# Designing a minibinder against phosphocarrier protein HPr

The target, HPr from Bacillota: MVRATVKVKNKVGLHARPAALFVQEAMKYPCKITVESDGKRADAKSILQVLALGVKCGQEISIITEGENENTALQKLVSLVENGLEGA

The starting design, a 93-residue minibinder: SIRESFEILKKLADEAMLKGIDVKKLEKAVKRFKDIVKDTNPGIADLAERLLDLIKKLEKTDDEDEIDEIFDRMAEIFQKLKEEIEKDEAANN

The two are predicted to dock like this:
Amino acid sequence: MVRATVKVKNKVGLHARPAALFVQEAMKYPCKITVESDGKRADAKSILQVLALGVKCGQEISIITEGENENTALQKLVSLVENGLEGA
Amino acid sequence: SIRESFEILKKLADEAMLKGIDVKKLEKAVKRFKDIVKDTNPGIADLAERLLDLIKKLEKTDDEDEIDEIFDRMAEIFQKLKEEIEKDEAANN
Repeated sequence: MVRATVKVKNKVGLHARPAALFVQEAMKYPCKITVESDGKRADAKSILQVLALGVKCGQEISIITEGENENTALQKLVSLVENGLEGA
Repeated sequence: SIRESFEILKKLADEAMLKGIDVKKLEKAVKRFKDIVKDTNPGIADLAERLLDLIKKLEKTDDEDEIDEIFDRMAEIFQKLKEEIEKDEAANN
């Protein structure tokens, strides 16, 4: 089990297309992936749960991965968030 | 059961939001869910009706800002549905 904390920097936060991009990437890995924010938890493979976190620009999230490819999954998801979750 | 039907709705909603397809399949599933619950739990049925209204708006719009708002509202309703279903299950135990 590994974890990292990263700040969401894109304008809309973890919503809309940025959230879908994050969830689609998480679905590529077999490990369990959890996102935490302000004491709330979400399955990173469910867009409904991720949206329900209500993460806005400037808020921090913790990404927790456990299982097969946990290090690779964590590294990729942290990179997506650090790169702004949008191509621009 | 209500819980099993709800799990199916969550999967269909995730697919519709992530892939932008099968929104009609989601609409049909919500209609069935509403029919299953309407005589047993009016509160859950009301939430299902609100969800159905949002899905119909989603089918009619190409505005990305409106789509984003609809997705956020759907997520709120799914959370409320989860809470009401958990209360209903507790009352039956």

The site on HPr is a largely hydrophobic patch made of the helical residues Ala20, Val23, Gln24, Met27, Ile47, Leu48, Gln49, Leu51 and Ala52, with His15, Ala16 and Ser46 in adjoining loops. The binder faces it with its first and fourth helices. All structures and binding effects here are computed, so none should be taken as an experimental finding.

Each round mutates the working design, meaning the best binder so far, and is judged against it.

1. Do Met17Glu, Ala75His and Phe78Asp make a better, worse or equivalent binder? A far worse one, by prediction. Met17 on helix 1 packs against the target's Ile47 and Leu48, while Ala75 and Phe78 on helix 4 meet its Leu51 and Leu48. The variant has no reliable bound structure. Placing two acids and a bulky polar ring against a greasy surface is a likely cause, since burying such groups means stripping away their water.

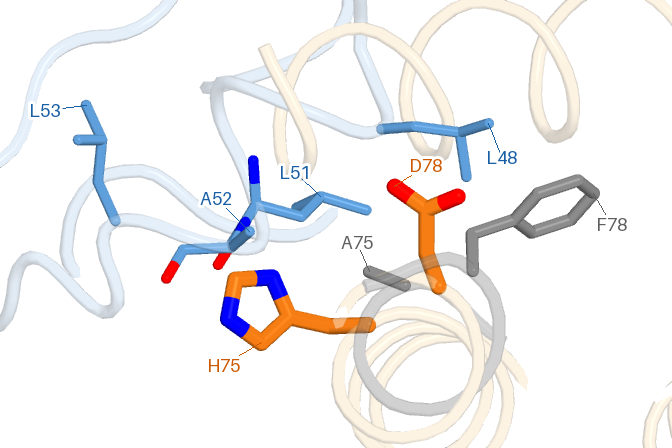
Phe78Asp and Ala75His overlaid on the earlier pose near the target's Leu48, Leu51, Ala52 and Leu53, with old side chains gray, new ones orange and target residues blue. Dashes in these pictures mark polar contacts in a single prediction; the text goes by what most predictions agree on, which may be fewer bonds.

2. Can Lys28Arg, Asp53Asn and Ile55Val improve affinity for the target? No, predicted affinity is about steady. These positions lie on helices 2 and 3 and make no lasting contact with HPr before or after. Modest changes away from the interface seem to be tolerated, and the working design stays as it is.

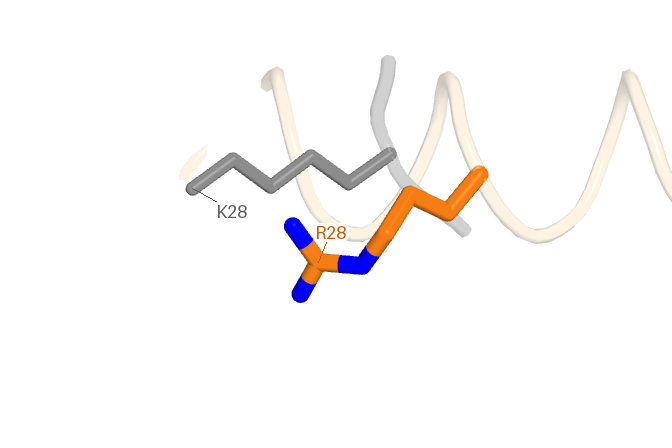
Lys28Arg, with no target residue near enough to draw.

3. Is the pair Phe71Ile and Asp72Phe affinity-enhancing, affinity-reducing or neutral? Affinity-reducing, as modelled. On helix 4, Phe71 only grazes the target's Leu51, but Asp72 hydrogen-bonds to its His15. The variant cannot be placed with confidence. A phenylalanine side chain cannot make that bond, which may explain the loss, though the smaller residue at 71 could also contribute.

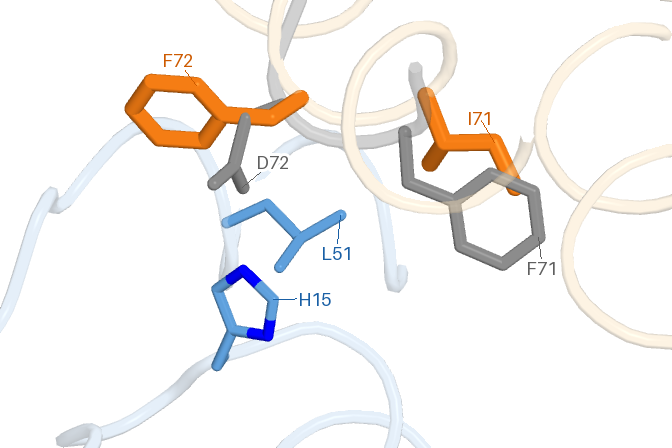
Asp72Phe and Phe71Ile beside the target's His15 and Leu51.

4. If Ile36Met and Asp72Ala go into the binder, is the complex more or less stable? Less stable, the prediction says, and the binding pose becomes uncertain. Ile36 on helix 2 has no regular contact with HPr, whereas alanine at 72 removes the carboxylate that pairs with the target's His15. Suspicion again falls on position 72, although an effect of Met36 on the binder's fold is possible.

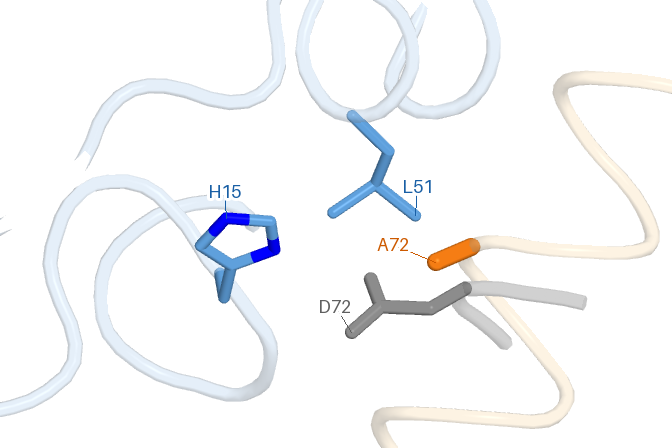
Asp72Ala near the target's His15 and Leu51.

5. Do Leu18Ile and Phe78Leu strengthen binding? No, computed binding gets weaker. Leu18 on helix 1 rests on the target's Val23 and Ile47, with a backbone hydrogen bond to its Gln24, and Phe78 covers its Leu48. No dependable pose emerges for the variant. Both replacements are still hydrophobic, which suggests that shape matters at one or both positions: isoleucine branches closer to the backbone, and leucine lacks the broad face of a ring.

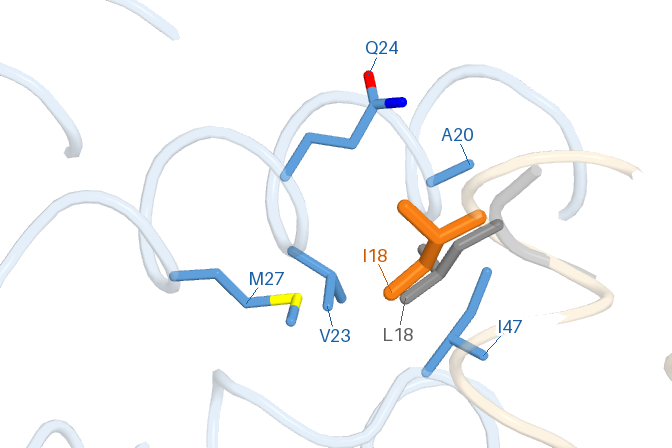
Leu18Ile among the target's Ala20, Val23, Gln24, Met27 and Ile47.

6. Could Ala13Gly and Phe71Trp cost the binder some of its grip? Yes, the predicted grip loosens. Ala13 on helix 1 lies against the target's Leu48, and Phe71 sits at the edge of its Leu51. Glycine removes a methyl group and tends to destabilise helices, while tryptophan needs more room. Either could be responsible, and the modelled complex is too uncertain to say which.

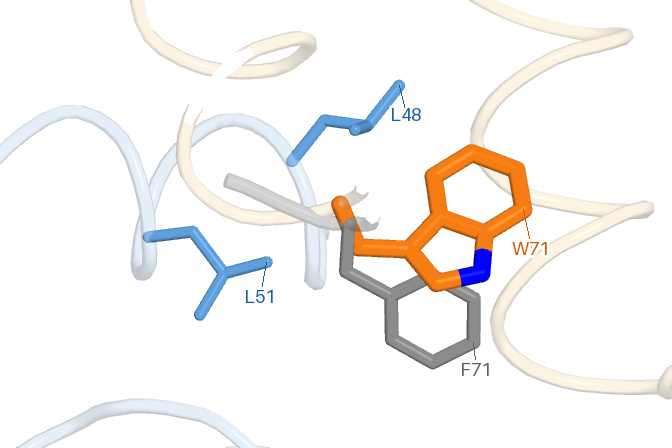
Phe71Trp next to the target's Leu48 and Leu51.

7. How does the binder fare with Glu15Ile, Met17Ile and Glu76Gln: better, worse or the same? Better, by prediction. Ile17 keeps methionine's packing on the target's Ile47 and Leu48, and position 15 stays clear of HPr. Gln76 on helix 4 now brushes the target's Leu51 and Ala52. The binder's Ala75 also gains contact with Ala52, while its Lys10 stops packing on Leu48. A less flexible side chain at 17 and one less charge beside the hydrophobic patch may both help, though neither is tested alone. All three mutations enter the working design.

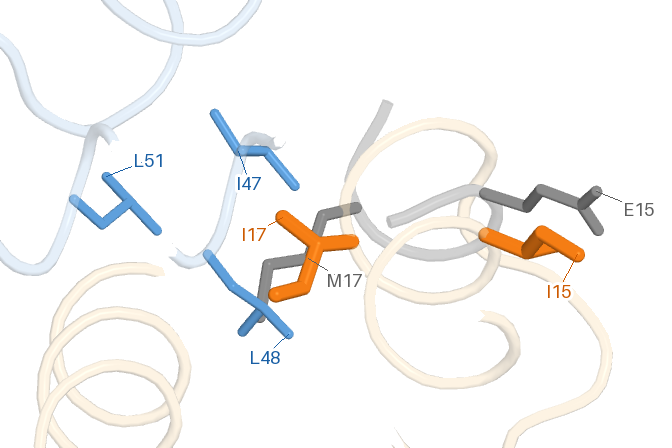
Met17Ile and Glu15Ile, with the target's Ile47, Leu48 and Leu51.

8. Would Ile17Phe, Leu18His and Phe71His raise affinity? No, predicted affinity drops. Phe17 extends its packing to the target's Leu51, and His71 skims that residue as phenylalanine does. His18, however, touches the target's Gln24 in place of Ala20, Val23 and Ile47, which leucine covers in the working design. The binder's Lys10 regains Leu48, but its Ala75 loses Ala52. The lost hydrophobic packing at 18 plausibly outweighs the additions.

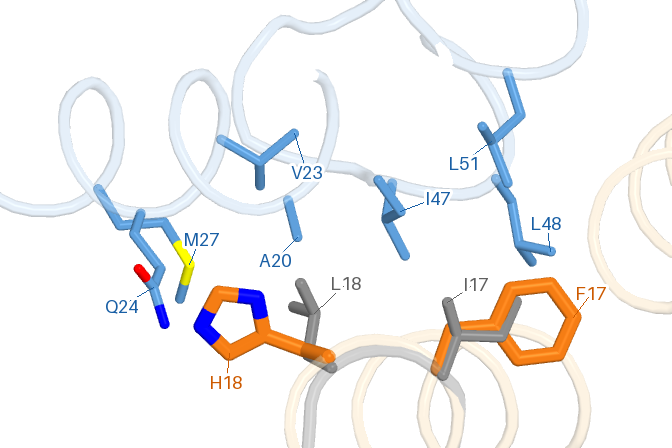
Leu18His and Ile17Phe facing the target's Ala20, Val23, Gln24, Ile47, Leu48 and Leu51.

9. Where do Asp72Ser and Gln76Tyr belong: enhancing, reducing or neutral for affinity? Reducing, as computed. Ser72 still hydrogen-bonds to the target's His15 but lacks aspartate's packing against it. Tyr76 gives up the light touch on the target's Leu51 and Ala52, while the binder's Lys10 returns to Leu48. A hydrogen bond at 72 is therefore not enough to protect this pair. Aspartate's charge or reach may matter, or the cost may lie with tyrosine.

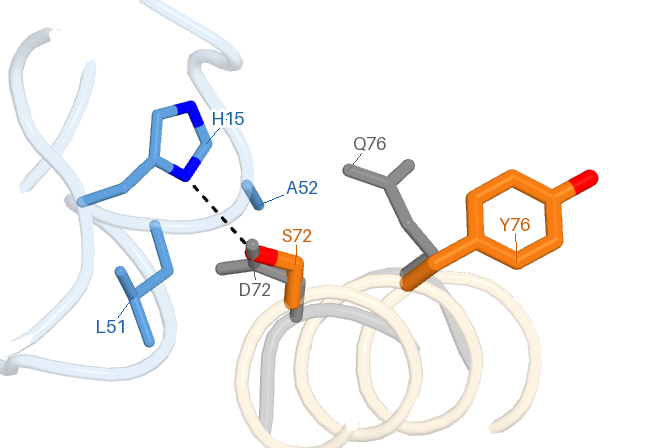
Asp72Ser and Gln76Tyr near the target's His15, Leu51 and Ala52.

10. With Glu4Lys and Glu49Gln in the binder, does the complex gain or lose stability? It is predicted to be about equally stable. Neither position, on helices 1 and 3 respectively, engages HPr before or after. The binder's net charge shifts in the positive direction with little apparent effect, and the mutations are not kept.

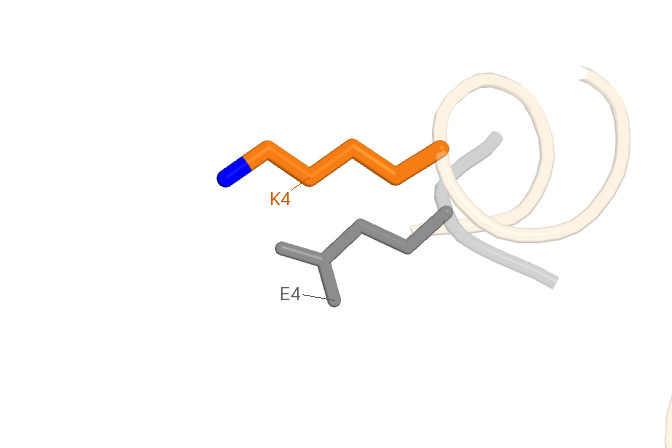
Glu4Lys, with no target residue in drawing range.

11. Is binding strengthened by Leu18Gly and Phe78Val? No, modelled binding gets much weaker, and no convincing pose remains. Glycine removes the side chain that covers the target's Ala20, Val23 and Ile47, and valine offers far less surface to its Leu48 than phenylalanine. These deeper cuts at the same positions as round 5 fit the idea that the patch needs to be well filled.

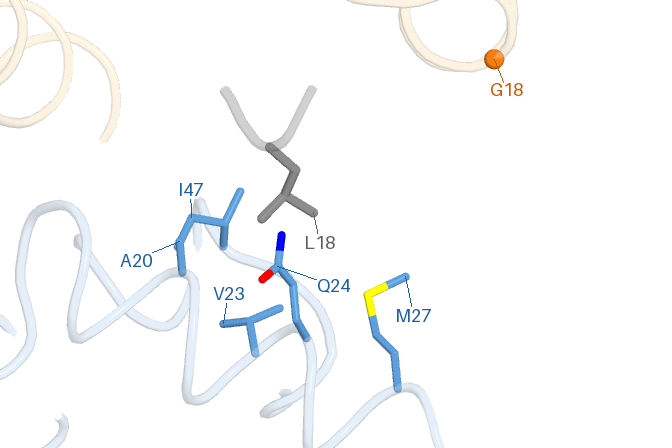
Leu18Gly overlaid on the earlier pose, by the target's Ala20, Val23, Gln24, Met27 and Ile47.

12. Might Lys10Arg and Glu84Asn loosen the binder's grip? No, the predicted grip tightens greatly. Lys10 on helix 1 only grazes the target's Leu48, whereas Arg10 hydrogen-bonds to its Ser46. Arginine's long side chain ends in several hydrogen-bond donors, which suits an exposed hydroxyl. The binder's Ala13 eases off Leu48, and position 84 on helix 4 stays out of contact. Arginine is the likelier source of the gain, though it is not isolated, and both mutations join the working design.

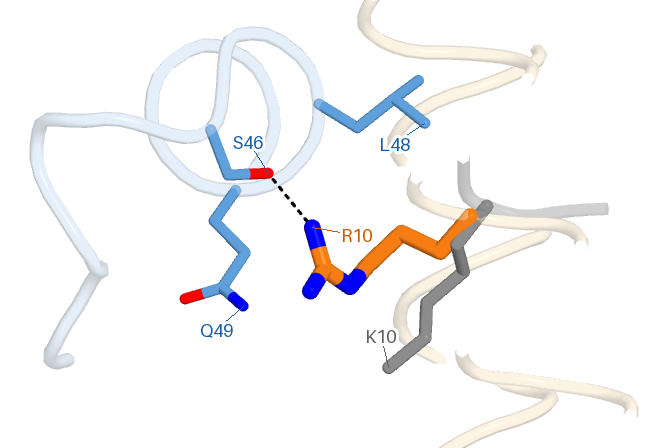
Lys10Arg beside the target's Ser46, Leu48 and Gln49.

13. Is a binder with Asp14Thr, Ile85Val and Glu86Thr better, worse or equivalent? Far worse, by prediction. Asp14 on helix 1 hydrogen-bonds to the target's Ser46 and to the backbone of Ile47 and Leu48, packing against them too. This looks like helix capping, in which a carboxylate accepts bonds from the free backbone NH groups at the start of a helix. Thr14 keeps only packing on Ile47, and the binder's Arg10 loses Ser46, although its Asp72 adds packing on His15. Positions 85 and 86 are off the interface, so the broken network is the probable cause.

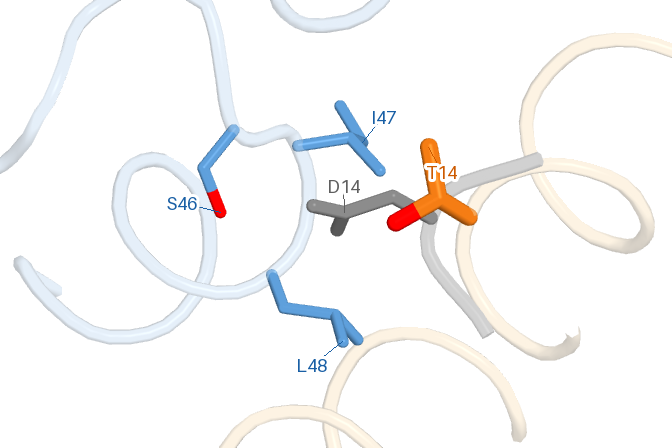
Asp14Thr against the target's Ser46, Ile47 and Leu48.

14. Does affinity improve with Gln76Glu and Phe78Leu? No, predicted affinity falls sharply, leaving no trustworthy pose. Glu76 restores the starting charge beside the target's Leu51 and Ala52, and Leu78 removes the ring that lies on its Leu48. Both could hurt. Phe78Leu also appears in round 5, which strengthens the case against it without separating the two effects.

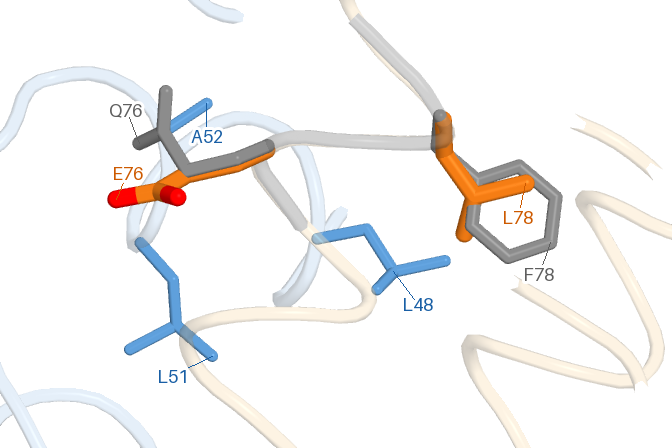
Phe78Leu and Gln76Glu overlaid on the earlier pose, near the target's Leu48, Leu51 and Ala52.

15. Should Ala13Val, Leu18Phe and Phe78Lys count as enhancing, reducing or neutral for affinity? Strongly reducing, as modelled. The bound arrangement is uncertain, so any explanation rests on the old contacts. Valine adds bulk where Ala13 just reaches the target's Leu48, phenylalanine may crowd Leu18's place on Ala20, Val23 and Ile47, and lysine swaps Phe78's hydrophobic ring for a charged chain.

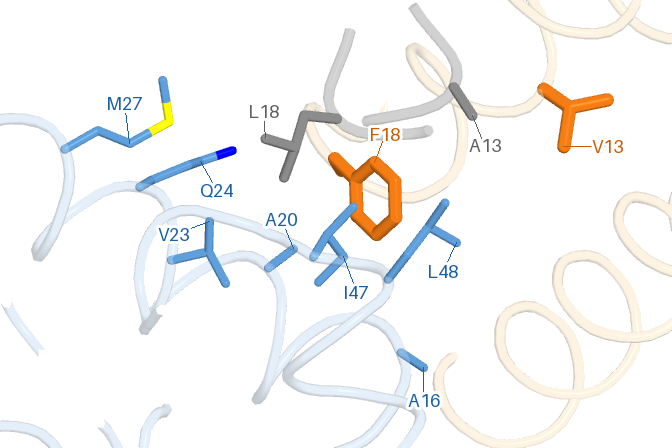
Leu18Phe and Ala13Val by the target's Ala20, Val23, Ile47 and Leu48.

16. Would the complex be more or less stable with Asp14Thr, Arg73Glu and Lys82Glu? Much less stable, the prediction says. Positions 73 and 82 on helix 4 stay away from HPr, and Thr14 again merely packs on the target's Ile47. The binder's Arg10 loses Ser46 and its Leu18 loses Val23, while Ala13 picks up Leu48 and Ile17 picks up Leu51. A second large drop with different companion mutations points to position 14.

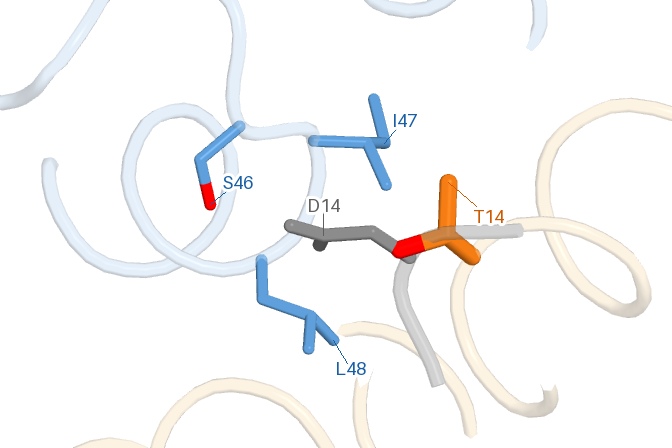
Asp14Thr with the target's Ser46, Ile47 and Leu48.

17. Do Asp14Asn, Asp68Tyr and Phe71Val make binding stronger? No, computed binding is far weaker. Asn14 bonds to the backbone of the target's Lys45 and Ile47 but not to Ser46 or Leu48, and the binder's Arg10 loses Ser46 too. On helix 4, Tyr68 keeps aspartate's contact with the target's Ala16 and adds its Arg17, which also forms a salt bridge with the binder's Glu64. Val71 stays marginal, while Ala13 and Leu18 gain the target's Leu48 and Gln24 respectively. These additions apparently cannot replace the carboxylate, even with a similarly shaped amide in its place.

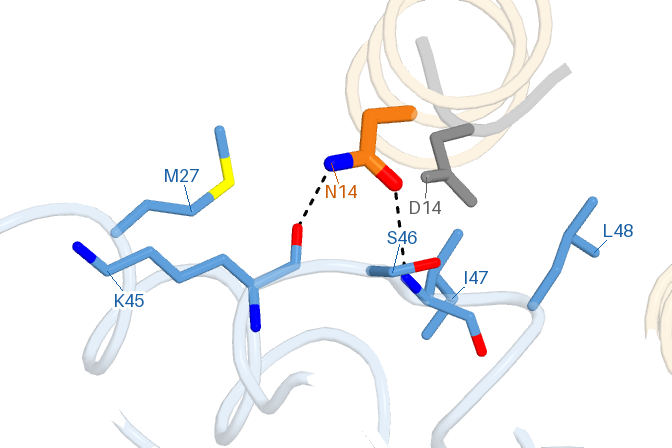
Asp14Asn near the target's Lys45, Ser46, Ile47 and Leu48.

18. Could Asp14Ser, Asp72Phe and Gln79His weaken the hold on HPr? Yes, the predicted hold loosens greatly. Ser14 only skims the target's Ile47 and Leu48, and Phe72 packs on its His15 and Gly54 without a hydrogen bond. His79 on helix 4 loses a faint contact with the target's Ala52. The binder's Arg10 trades Ser46 for Leu48, Ala13 gains Leu48, and Ile17 shifts from Leu48 to Leu51. Losing the hydrogen bonds of both aspartates probably outweighs the new packing.

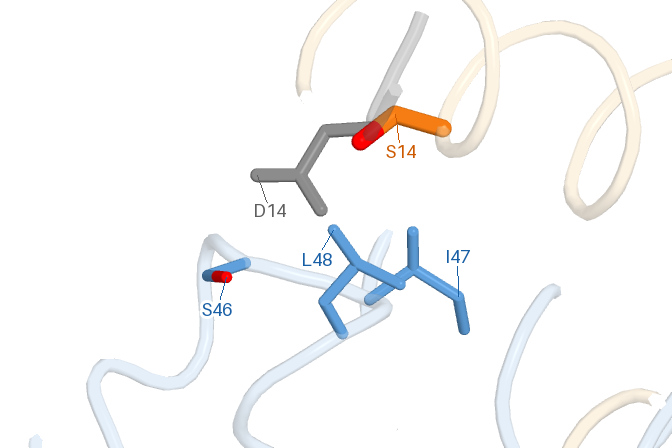
Asp14Ser facing the target's Ser46, Ile47 and Leu48.

The best design overall comes from round 12 and carries Lys10Arg, Glu15Ile, Met17Ile, Glu76Gln and Glu84Asn. It is predicted to bind far better than the start, with a confidently modelled interface.

Its sequence: SIRESFEILRKLADIAILKGIDVKKLEKAVKRFKDIVKDTNPGIADLAERLLDLIKKLEKTDDEDEIDEIFDRMAQIFQKLKENIEKDEAANN

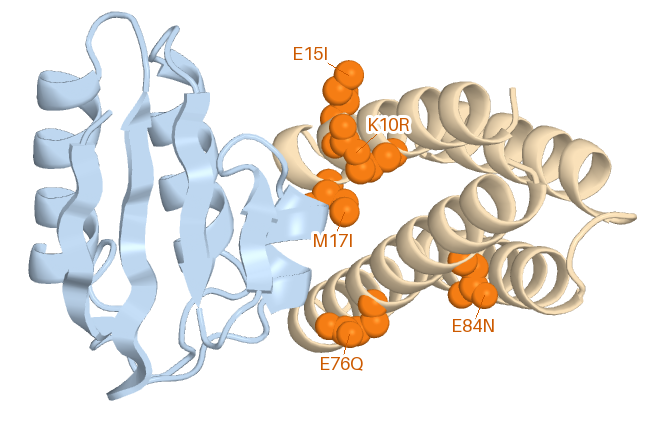
The final complex, with the target pale blue, the binder pale orange and the side chains that differ from the start as orange spheres.

So what does HPr want from a binder? The predictions favor an aspartate at position 14, bonded to the target's Ser46 and the backbone of Ile47 and Leu48, with an arginine at 10 also reaching Ser46. Every variant that replaces Asp14 loses the arginine's bond as well. On helix 4, they favor Asp72 paired with the target's His15, while Asp68 rests against its Ala16.

For the hydrophobic patch, the predictions favor Ile17 on the target's Ile47 and Leu48, Leu18 on its Ala20, Val23 and Ile47, and Phe78 on its Leu48. A small Ala75 fits against the target's Leu48, Leu51 and Ala52, with neutral Gln76 alongside. Ala13 and Phe71 make little contact, yet every variant that changes them fares worse.

The changes to avoid are charges on the hydrophobic patch, reshaping Leu18, shrinking Phe78 and giving up the aspartates at 14 or 72, even for extra packing elsewhere. Because the mutations come in groups, these preferences are inferences, best supported where the same position recurs in several rounds.